# Minibinder design against a Spirochaetota anti-sigma factor antagonist

Target sequence: MKYVLEEGKGSVTIKIEEELLNTQNSEELKTILNELYIKGNRQIEMDLSRVKATNSSGIGKILFFYKKLSEEGGSLKIKAISKDLKETFKLLRLDKLFNL

Starting binder: NEEEEESSFYDEYYEDFKEYFEELFRALKKLRRKYKESGNPVDEEKLKFLAKFIIDFLRYLKENSGDEEMVEEFEELEEEVKELVQ

The predicted pose of the binder on its target:
């Protein structure tokens, strides 16, 4: 999976450089997010501006880390999102959860 | 390991996922009604996508749950979705 990490003040941003977040690369996303978590990151942002579509596996990984970080006083936020994926999140009733 | 942690997460947060799928099921019903009234191909596409999403996610949870009661409830929800979109 193509991605870029950017470190900010008290947060880290993962930018996903794929147009499709599918079952295979969502497993890679899980591994990357878990590595960030193990290193002590608790404020994680996702830039999904290049992602046009996803499936239940991709959403499942995002929800898993959203809950995991939230329970420890951290956060998983969506910093940016494509038009197409935003409509998908709205359809899946996830737009309010991520303040989109 | 990561796979076991994820599976445990779905079992641990079962009630949250149940509430989420109930919300999605209500959304599916509204979308089905909208499509029946409109005949709009865009509404049909959204309906098919949402139904497939729910079914795929429920199947994943069933495969990764160690709780027979949860599996049974997910099977019932899957069947309800299938019946709704026939």
């Amino acid at each position: 999976m193509k991605y870029v990490l950017e470190e900010g003040k008290g947060s880290v941003t993962i930018k996903i450089e794929e147009e499709l977040l599918n079952t295979q690369n969502s497993e890679e996303l899980k591994t990357i997010l878990n590595e960030l978590y193990i290193k002590g990151n608790r404020q994680i942002e996702m830039d999904l501006s290049r992602v046009k579509a996803t499936n239940s596996s991709g959403i499942g990984k995002i929800l898993f880390f959203y809950k995991k970080l939230s329970e420890e006083g951290g956060s998983l936020k969506i910093k940016a999102i494509s038009k197409d994926l935003k409509e998908t999140f709205k359809l899946l009733r996830l737009d309010k959860l991520f303040n989109l | 390991n990561e796979e076991e942690e994820e599976s445990s997460f779905y079992d641990e947060y079962y009630e949250d996922f149940k509430e989420y799928f109930e919300e999605l099921f209500r959304a599916l019903k509204k979308l089905r009604r909208k499509y029946k009234e409109s005949g709009n191909p865009v509404d049909e596409e959204k309906l098919k996508f949402l139904a497939k999403f729910i079914i795929d996610f429920l199947r994943y949870l069933k495969e990764n749950s160690g709780d027979e009661e949860m599996v049974e409830e997910f099977e019932e929800l899957e069947e309800e979705v299938k019946e709704l979109v026939q």

All structures and all effects of sequence changes described here are computed predictions, not measurements.

## Helices 1 and 2 along the hydrophobic face

The first design swaps binder Glu2 to Leu, Phe9 to Ser and Phe57 to Tyr. Glu2 grazes target Asn34, Phe9 lies against target Phe64 and Lys67, and Phe57 covers target Ser56, Gly60 and Leu63. The design is predicted to bind far worse. Leu2 meets Asn34, but Ser9 keeps only Phe64 and Tyr57 disengages, so lost packing is a likely cause. The starting binder remains the template, the best design so far and the basis for the next swaps.

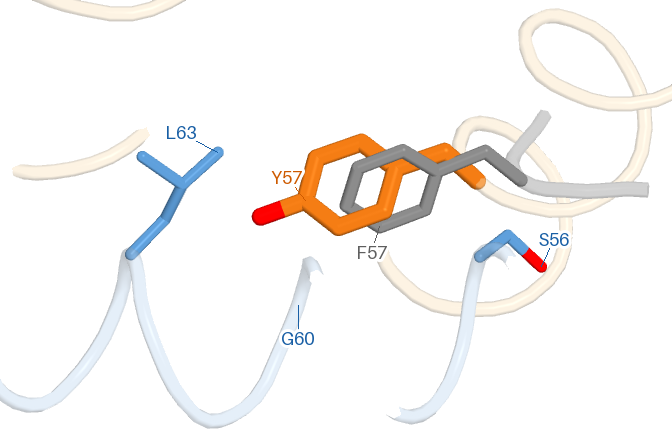
Phe57 to Tyr, with the old side chain gray, the new one orange, and target Ser56, Gly60 and Leu63 blue. Dashes in these pictures mark polar contacts in a single prediction; the discussion ignores those that don't recur across predictions.

Next come Asp16 to Asn, Tyr20 to Leu and Asp56 to Gln. The aspartates brush target Lys67 and Ser56 respectively, while Tyr20 touches target Leu94 and hydrogen-bonds to the backbone of target Leu92. This is a far poorer predicted binder. It cannot be placed reliably, perhaps partly because a leucine side chain cannot donate that hydrogen bond.

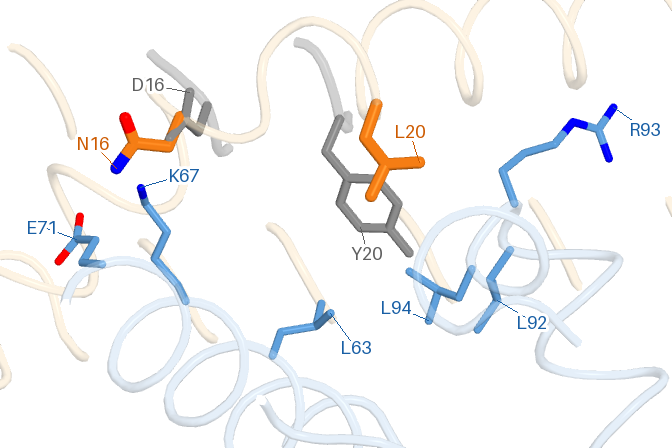
Tyr20 to Leu and Asp16 to Asn, with target Lys67, Leu92 and Leu94.

Leu24 to Phe changes a contact with target Leu92 and Arg93, and Phe57 to Asp replaces the ring over target Gly60. A much weaker binder is expected. No dependable pose emerges; crowding at position 24 or a charge on nonpolar surface could be responsible.

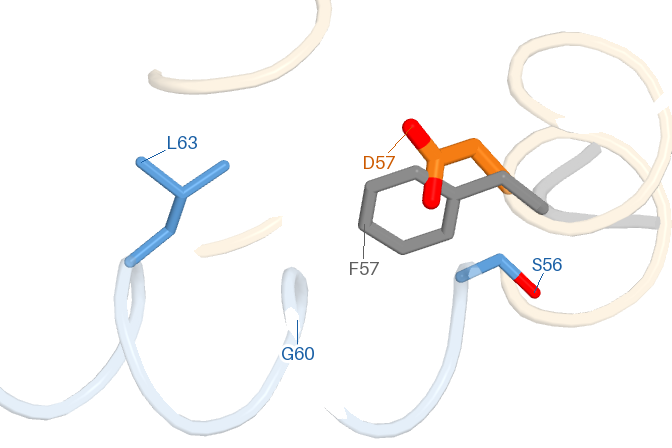
Phe57 to Asp, overlaid on the template's pose, with target Ser56, Gly60 and Leu63.

Glu12 to Lys alters a residue with no lasting target contact. The design is predicted to bind better and becomes the template. Lys12 forms a salt bridge with target Glu71, so the charge reversal probably supplies an attraction that glutamate could not.

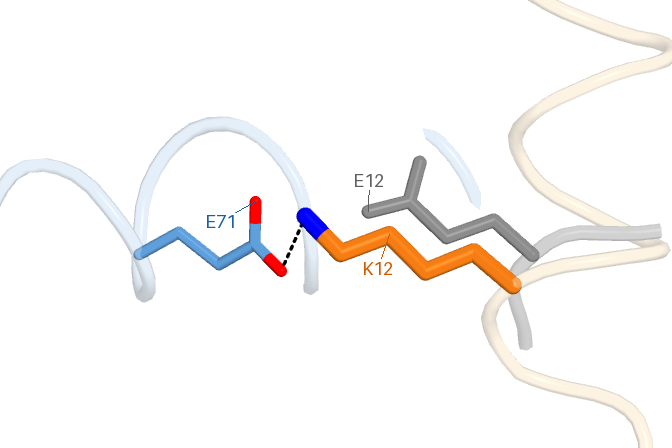
Glu12 to Lys, with target Glu71.

Another design combines Glu23 to Tyr, Phe53 to Ile and Asp56 to Asn. Glu23 rests on target Arg93, Phe53 sits among target Asn55, Ser56, Ile59 and Leu92, and Asp56 skims that serine. It is expected to be a far weaker binder. Its placement is uncertain, though the smaller, branched isoleucine may fill the ring's site poorly.

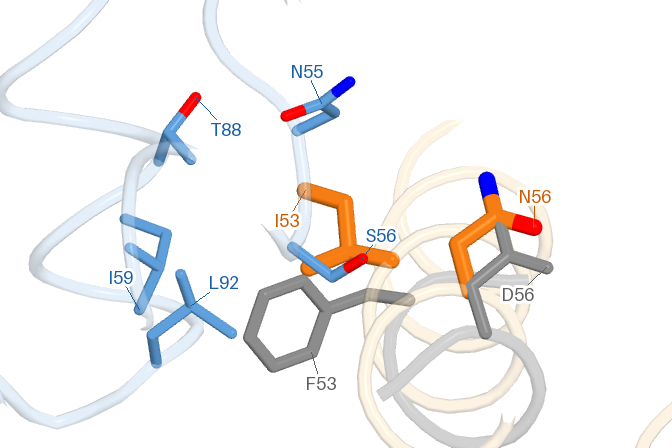
Phe53 to Ile and Asp56 to Asn, with target Asn55, Ser56, Ile59 and Leu92.

Tyr20 to Trp and Phe57 to Ala change the ring at target Leu92 and Leu94 and the ring at target Ser56 and Gly60. The result is a better predicted binder, and both swaps join the template. Trp20 keeps the backbone hydrogen bond and the Leu94 contact while adding target Leu63; Ala57 only grazes Ser56. The larger indole plausibly covers more hydrophobic surface, but neither swap is tested alone.

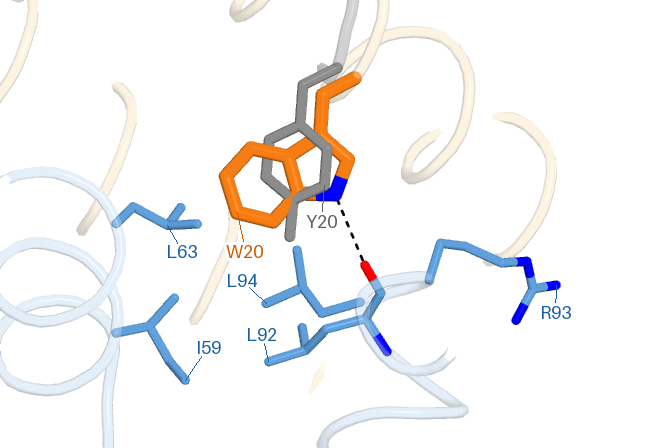
Tyr20 to Trp, with target Leu63, Leu92 and Leu94.

## The start of helix 1 and the flank of helix 2

Phe9 to Tyr modifies the ring on target Phe64 and Lys67, while Glu69 to Asp lies off the interface in helix 3. This design is predicted to bind worse. Tyr9 retains only Phe64, and salt bridges from binder Glu5 and Glu6 to target Lys68 and Lys61 disappear. The added hydroxyl may unsettle the ring's fit.

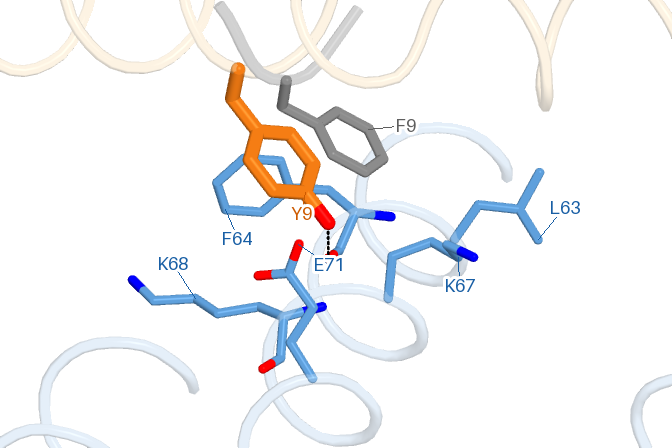
Phe9 to Tyr, with target Phe64, Lys67 and Lys68.

Glu6 to Leu comes with Ala57 to Lys. Glu6 bridges to target Lys30 and Lys61 and touches target Phe64, and Ala57 lies near target Ser56. The pair gives a much poorer predicted binder. It docks differently, with Leu6 on target Ser56 and Ile59 and Lys57 free, possibly because the lost salt bridges helped position helix 1.

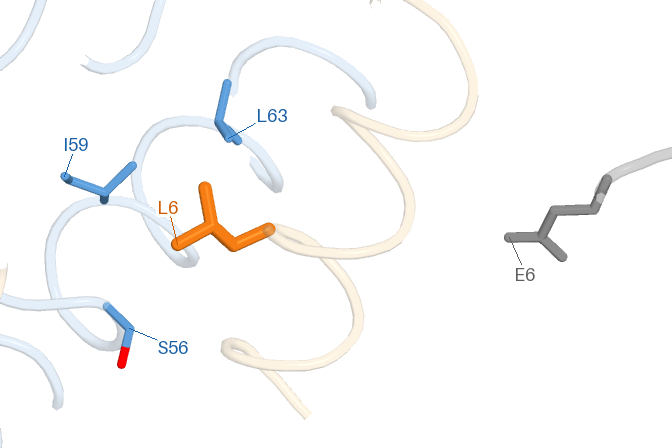
Glu6 to Leu, with the template overlaid on the new pose beside target Ser56, Ile59 and Leu63.

Glu3 to Asp shortens a side chain without a stable partner. Predicted binding is about the same, and the swap is not kept. Asp3 gains a salt bridge to target Lys30, which may add little because binder Glu6 already pairs with that lysine.

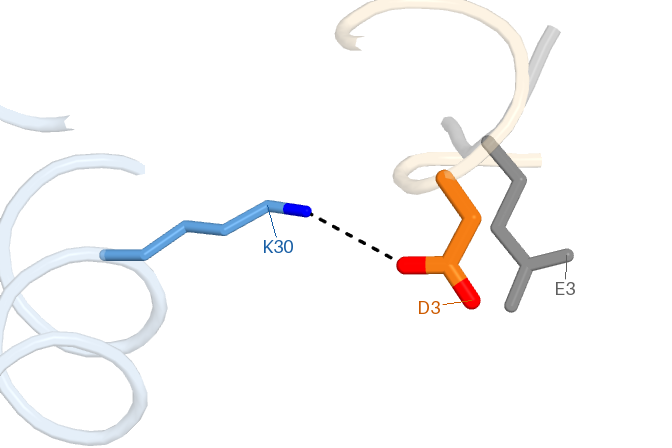
Glu3 to Asp, with target Lys30.

Tyr13 to Arg replaces a ring that lies against target Lys67 and Glu71 and hydrogen-bonds to the latter. The design is predicted to bind far worse. The binder shifts, leaving Arg13 loosely near target Tyr66 and Ser70 and breaking the salt bridges of binder Glu5 and Glu6. Repulsion from Lys67 is one possible cause.

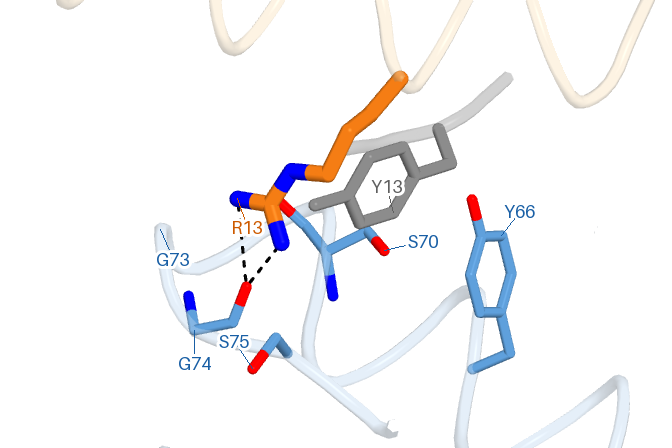
Tyr13 to Arg, with the template overlaid on the new pose beside target Tyr66, Ser70, Gly73 and Gly74.

Phe9 to Thr, Leu24 to Arg and Phe53 to Leu alter the packing around target Phe64, Arg93 and Ile59 respectively. A far weaker binder is expected. There is no reliable pose to inspect, but losing aromatic surface and placing a positive charge beside Arg93 could both hurt.

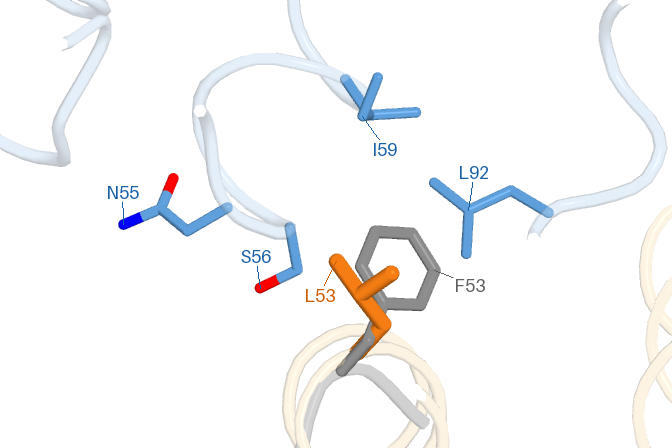
Phe53 to Leu, overlaid on the template's pose, with target Asn55, Ser56, Ile59 and Leu92.

Glu2 to Leu, beside target Asn34, is now paired with Phe9 to Tyr, on target Phe64 and Lys67. This is a poorer predicted binder. Leu2 settles against Asn34, but Tyr9 again loses Lys67, and binder Tyr13 releases target Glu71. The repeated pattern casts suspicion on the tyrosine swap.

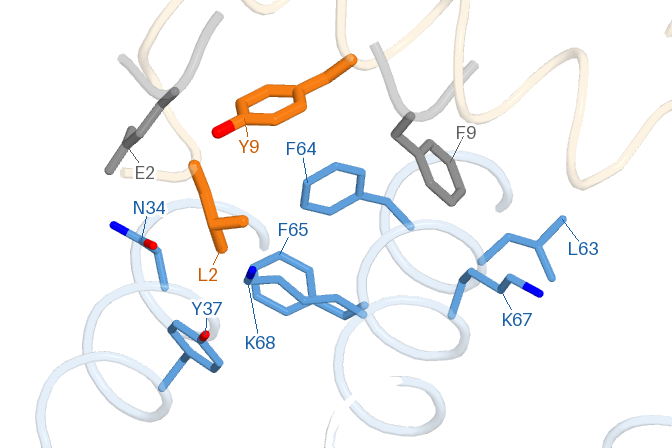
Glu2 to Leu and Phe9 to Tyr, with target Asn34, Phe64 and Lys67.

Glu45 to Arg reverses a helix 2 charge that makes no steady target contact. The design is predicted to bind about as well, and the template stands. Arg45 finds no partner either, which likely explains the result.

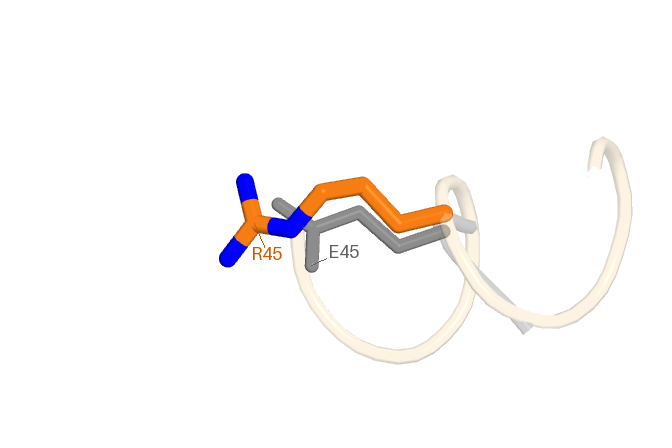
Glu45 to Arg, with no target residue near enough to draw.

Glu6 to Gly removes the side chain paired with target Lys30 and Lys61, and Phe9 to Trp enlarges the ring on target Phe64 and Lys67. The design is expected to be a weaker binder. In its shifted pose, Gly6 has no steady contact and Trp9 keeps only Phe64. Lost charge pairing, glycine's low helix propensity and extra bulk may each contribute.

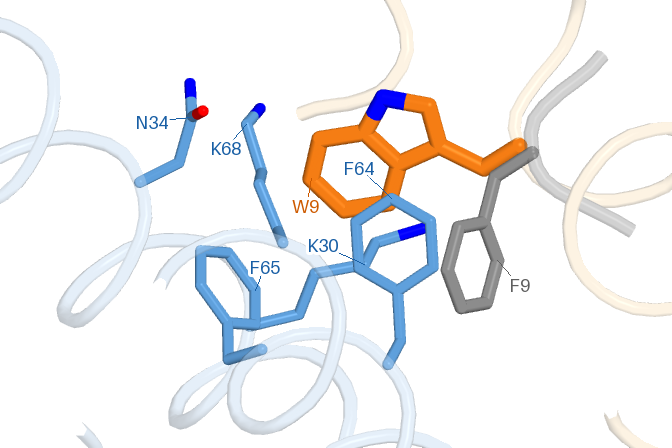
Phe9 to Trp, with the template overlaid on the new pose beside target Phe64, Phe65 and Lys68.

## The middle and ends of helix 1

Tyr13 to Asn, Glu19 to Ala and Ala27 to Thr come together. Tyr13 contacts target Lys67 and Glu71, Glu19 has no regular partner, and Ala27 brushes target Arg93. The design is predicted to bind much worse. Asn13 meets target Ser70 and Thr27 hydrogen-bonds to Arg93, but the binder slides and loses its Glu5 and Glu6 salt bridges, probably the greater effect.

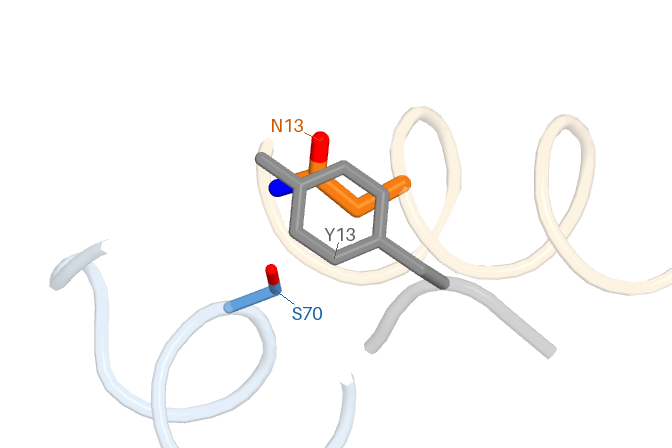
Tyr13 to Asn, with the template overlaid on the new pose beside target Ser70.

Ala27 to Lys and Ala57 to Thr enlarge residues that lightly touch target Arg93 and Ser56. They yield a far poorer predicted binder. Lys27 reaches target Leu91 while binder Leu50 loses it, Thr57 stays marginal, and binder Glu5 loses its salt bridge. A lysine near Arg93 may be unfavorable, though the swaps cannot be separated.

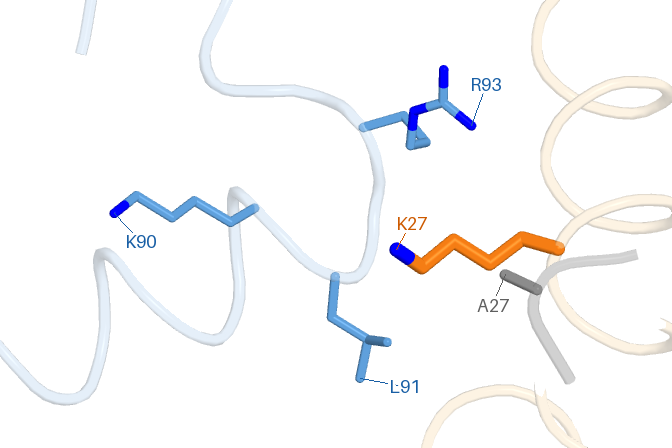
Ala27 to Lys, with target Lys90, Leu91 and Arg93.

Glu2 to Leu, Tyr13 to Asn and Glu23 to Met change residues that meet the target at Asn34, at Lys67 and Glu71, and at Arg93 respectively. This design is expected to be a stronger binder and becomes the template. Leu2 nestles among target Lys30, Asn34 and Phe64, Asn13 just reaches Lys67, Met23 stays on Arg93, and binder Phe9 gains target Leu63. Broader nonpolar packing is a plausible reason. Leu2 and Asn13 each appeared in poorer designs, so their value may depend on the accompanying swaps.

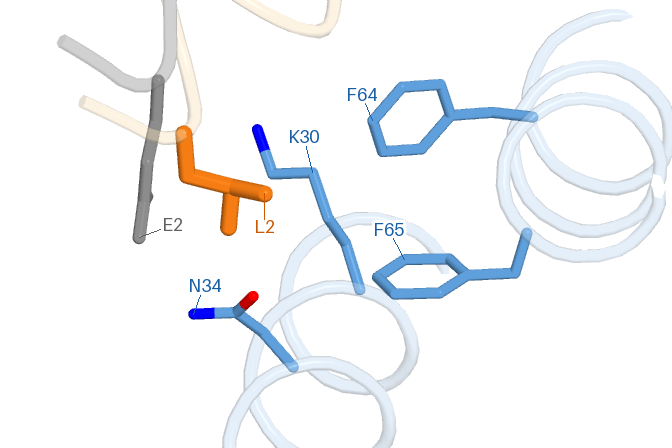
Glu2 to Leu, with target Lys30, Asn34 and Phe64.

Asp16 to Glu and Ala27 to Thr alter faint contacts with target Lys67 and Arg93, alongside binder Asn64 to Arg, off the interface. Predicted binding is essentially unchanged, so none is kept. Thr27 hydrogen-bonds to Arg93, Glu16 remains peripheral and Arg64 stays free. The new bond may merely replace one with water.

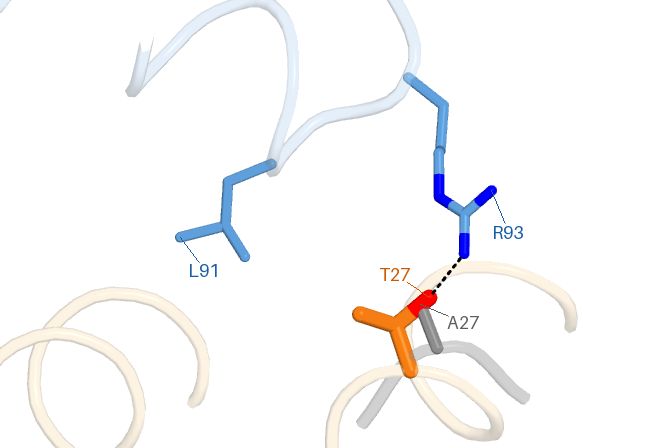
Ala27 to Thr, with target Leu91 and Arg93.

Asn13 to Asp charges a residue that skims target Lys67, and Glu22 to Arg changes one with no steady partner. The design is predicted to bind far worse. Asp13 forms a salt bridge with Lys67 and Arg22 remains unengaged, while binder Leu2 loses target Lys30 and Phe64. The new bridge may draw helix 1 away from more valuable packing.

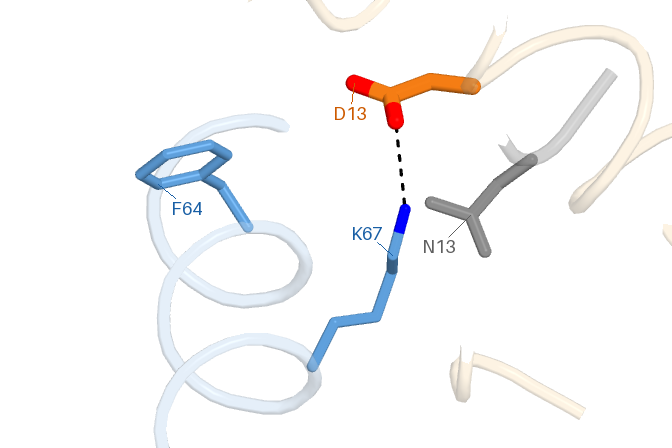
Asn13 to Asp, with target Phe64 and Lys67.

## The whole interface

The best design carries Glu2 to Leu, Glu12 to Lys, Tyr13 to Asn, Tyr20 to Trp, Glu23 to Met and Phe57 to Ala. It is predicted to bind far better than the starting binder, with a confidently modelled interface.

Final binder: NLEEEESSFYDKNYEDFKEWFEMLFRALKKLRRKYKESGNPVDEEKLKFLAKFIIDALRYLKENSGDEEMVEEFEELEEEVKELVQ

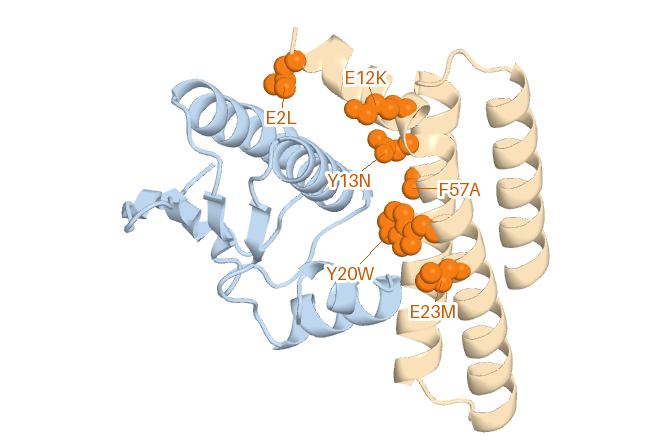
The final complex, with the target pale blue, the binder pale orange and the changed side chains as orange spheres.

The predictions favor a hydrophobic strip across helices 1 and 2. At one end, binder Leu2 and Phe9 flank target Phe64. Every design replacing Phe9 fares worse, even with another aromatic, although each carries other swaps too. Further along, binder Trp20 offers a large ring to target Leu63 and Leu94 and a hydrogen bond to the backbone of target Leu92, while nonpolar Met23 and Leu24 lie against target Arg93. On helix 2, Phe53 covers target Ile59 and Leu92, and the unvaried Lys46, Phe49 and Leu50 surround target Leu91.

Around this strip, the predictions favor complementary charges: acids at binder positions 5 and 6 for target Lys68, Lys30 and Lys61, and lysine at position 12 for target Glu71, the only improvement traced to a single swap. They favor a neutral residue at position 13 and accept alanine at 57 alongside Trp20. Judging mostly from combined swaps, they disfavor charges at 13, 24 and 57, aliphatic replacements for the rings at 20 and 53, and new polar contacts gained at the expense of existing packing.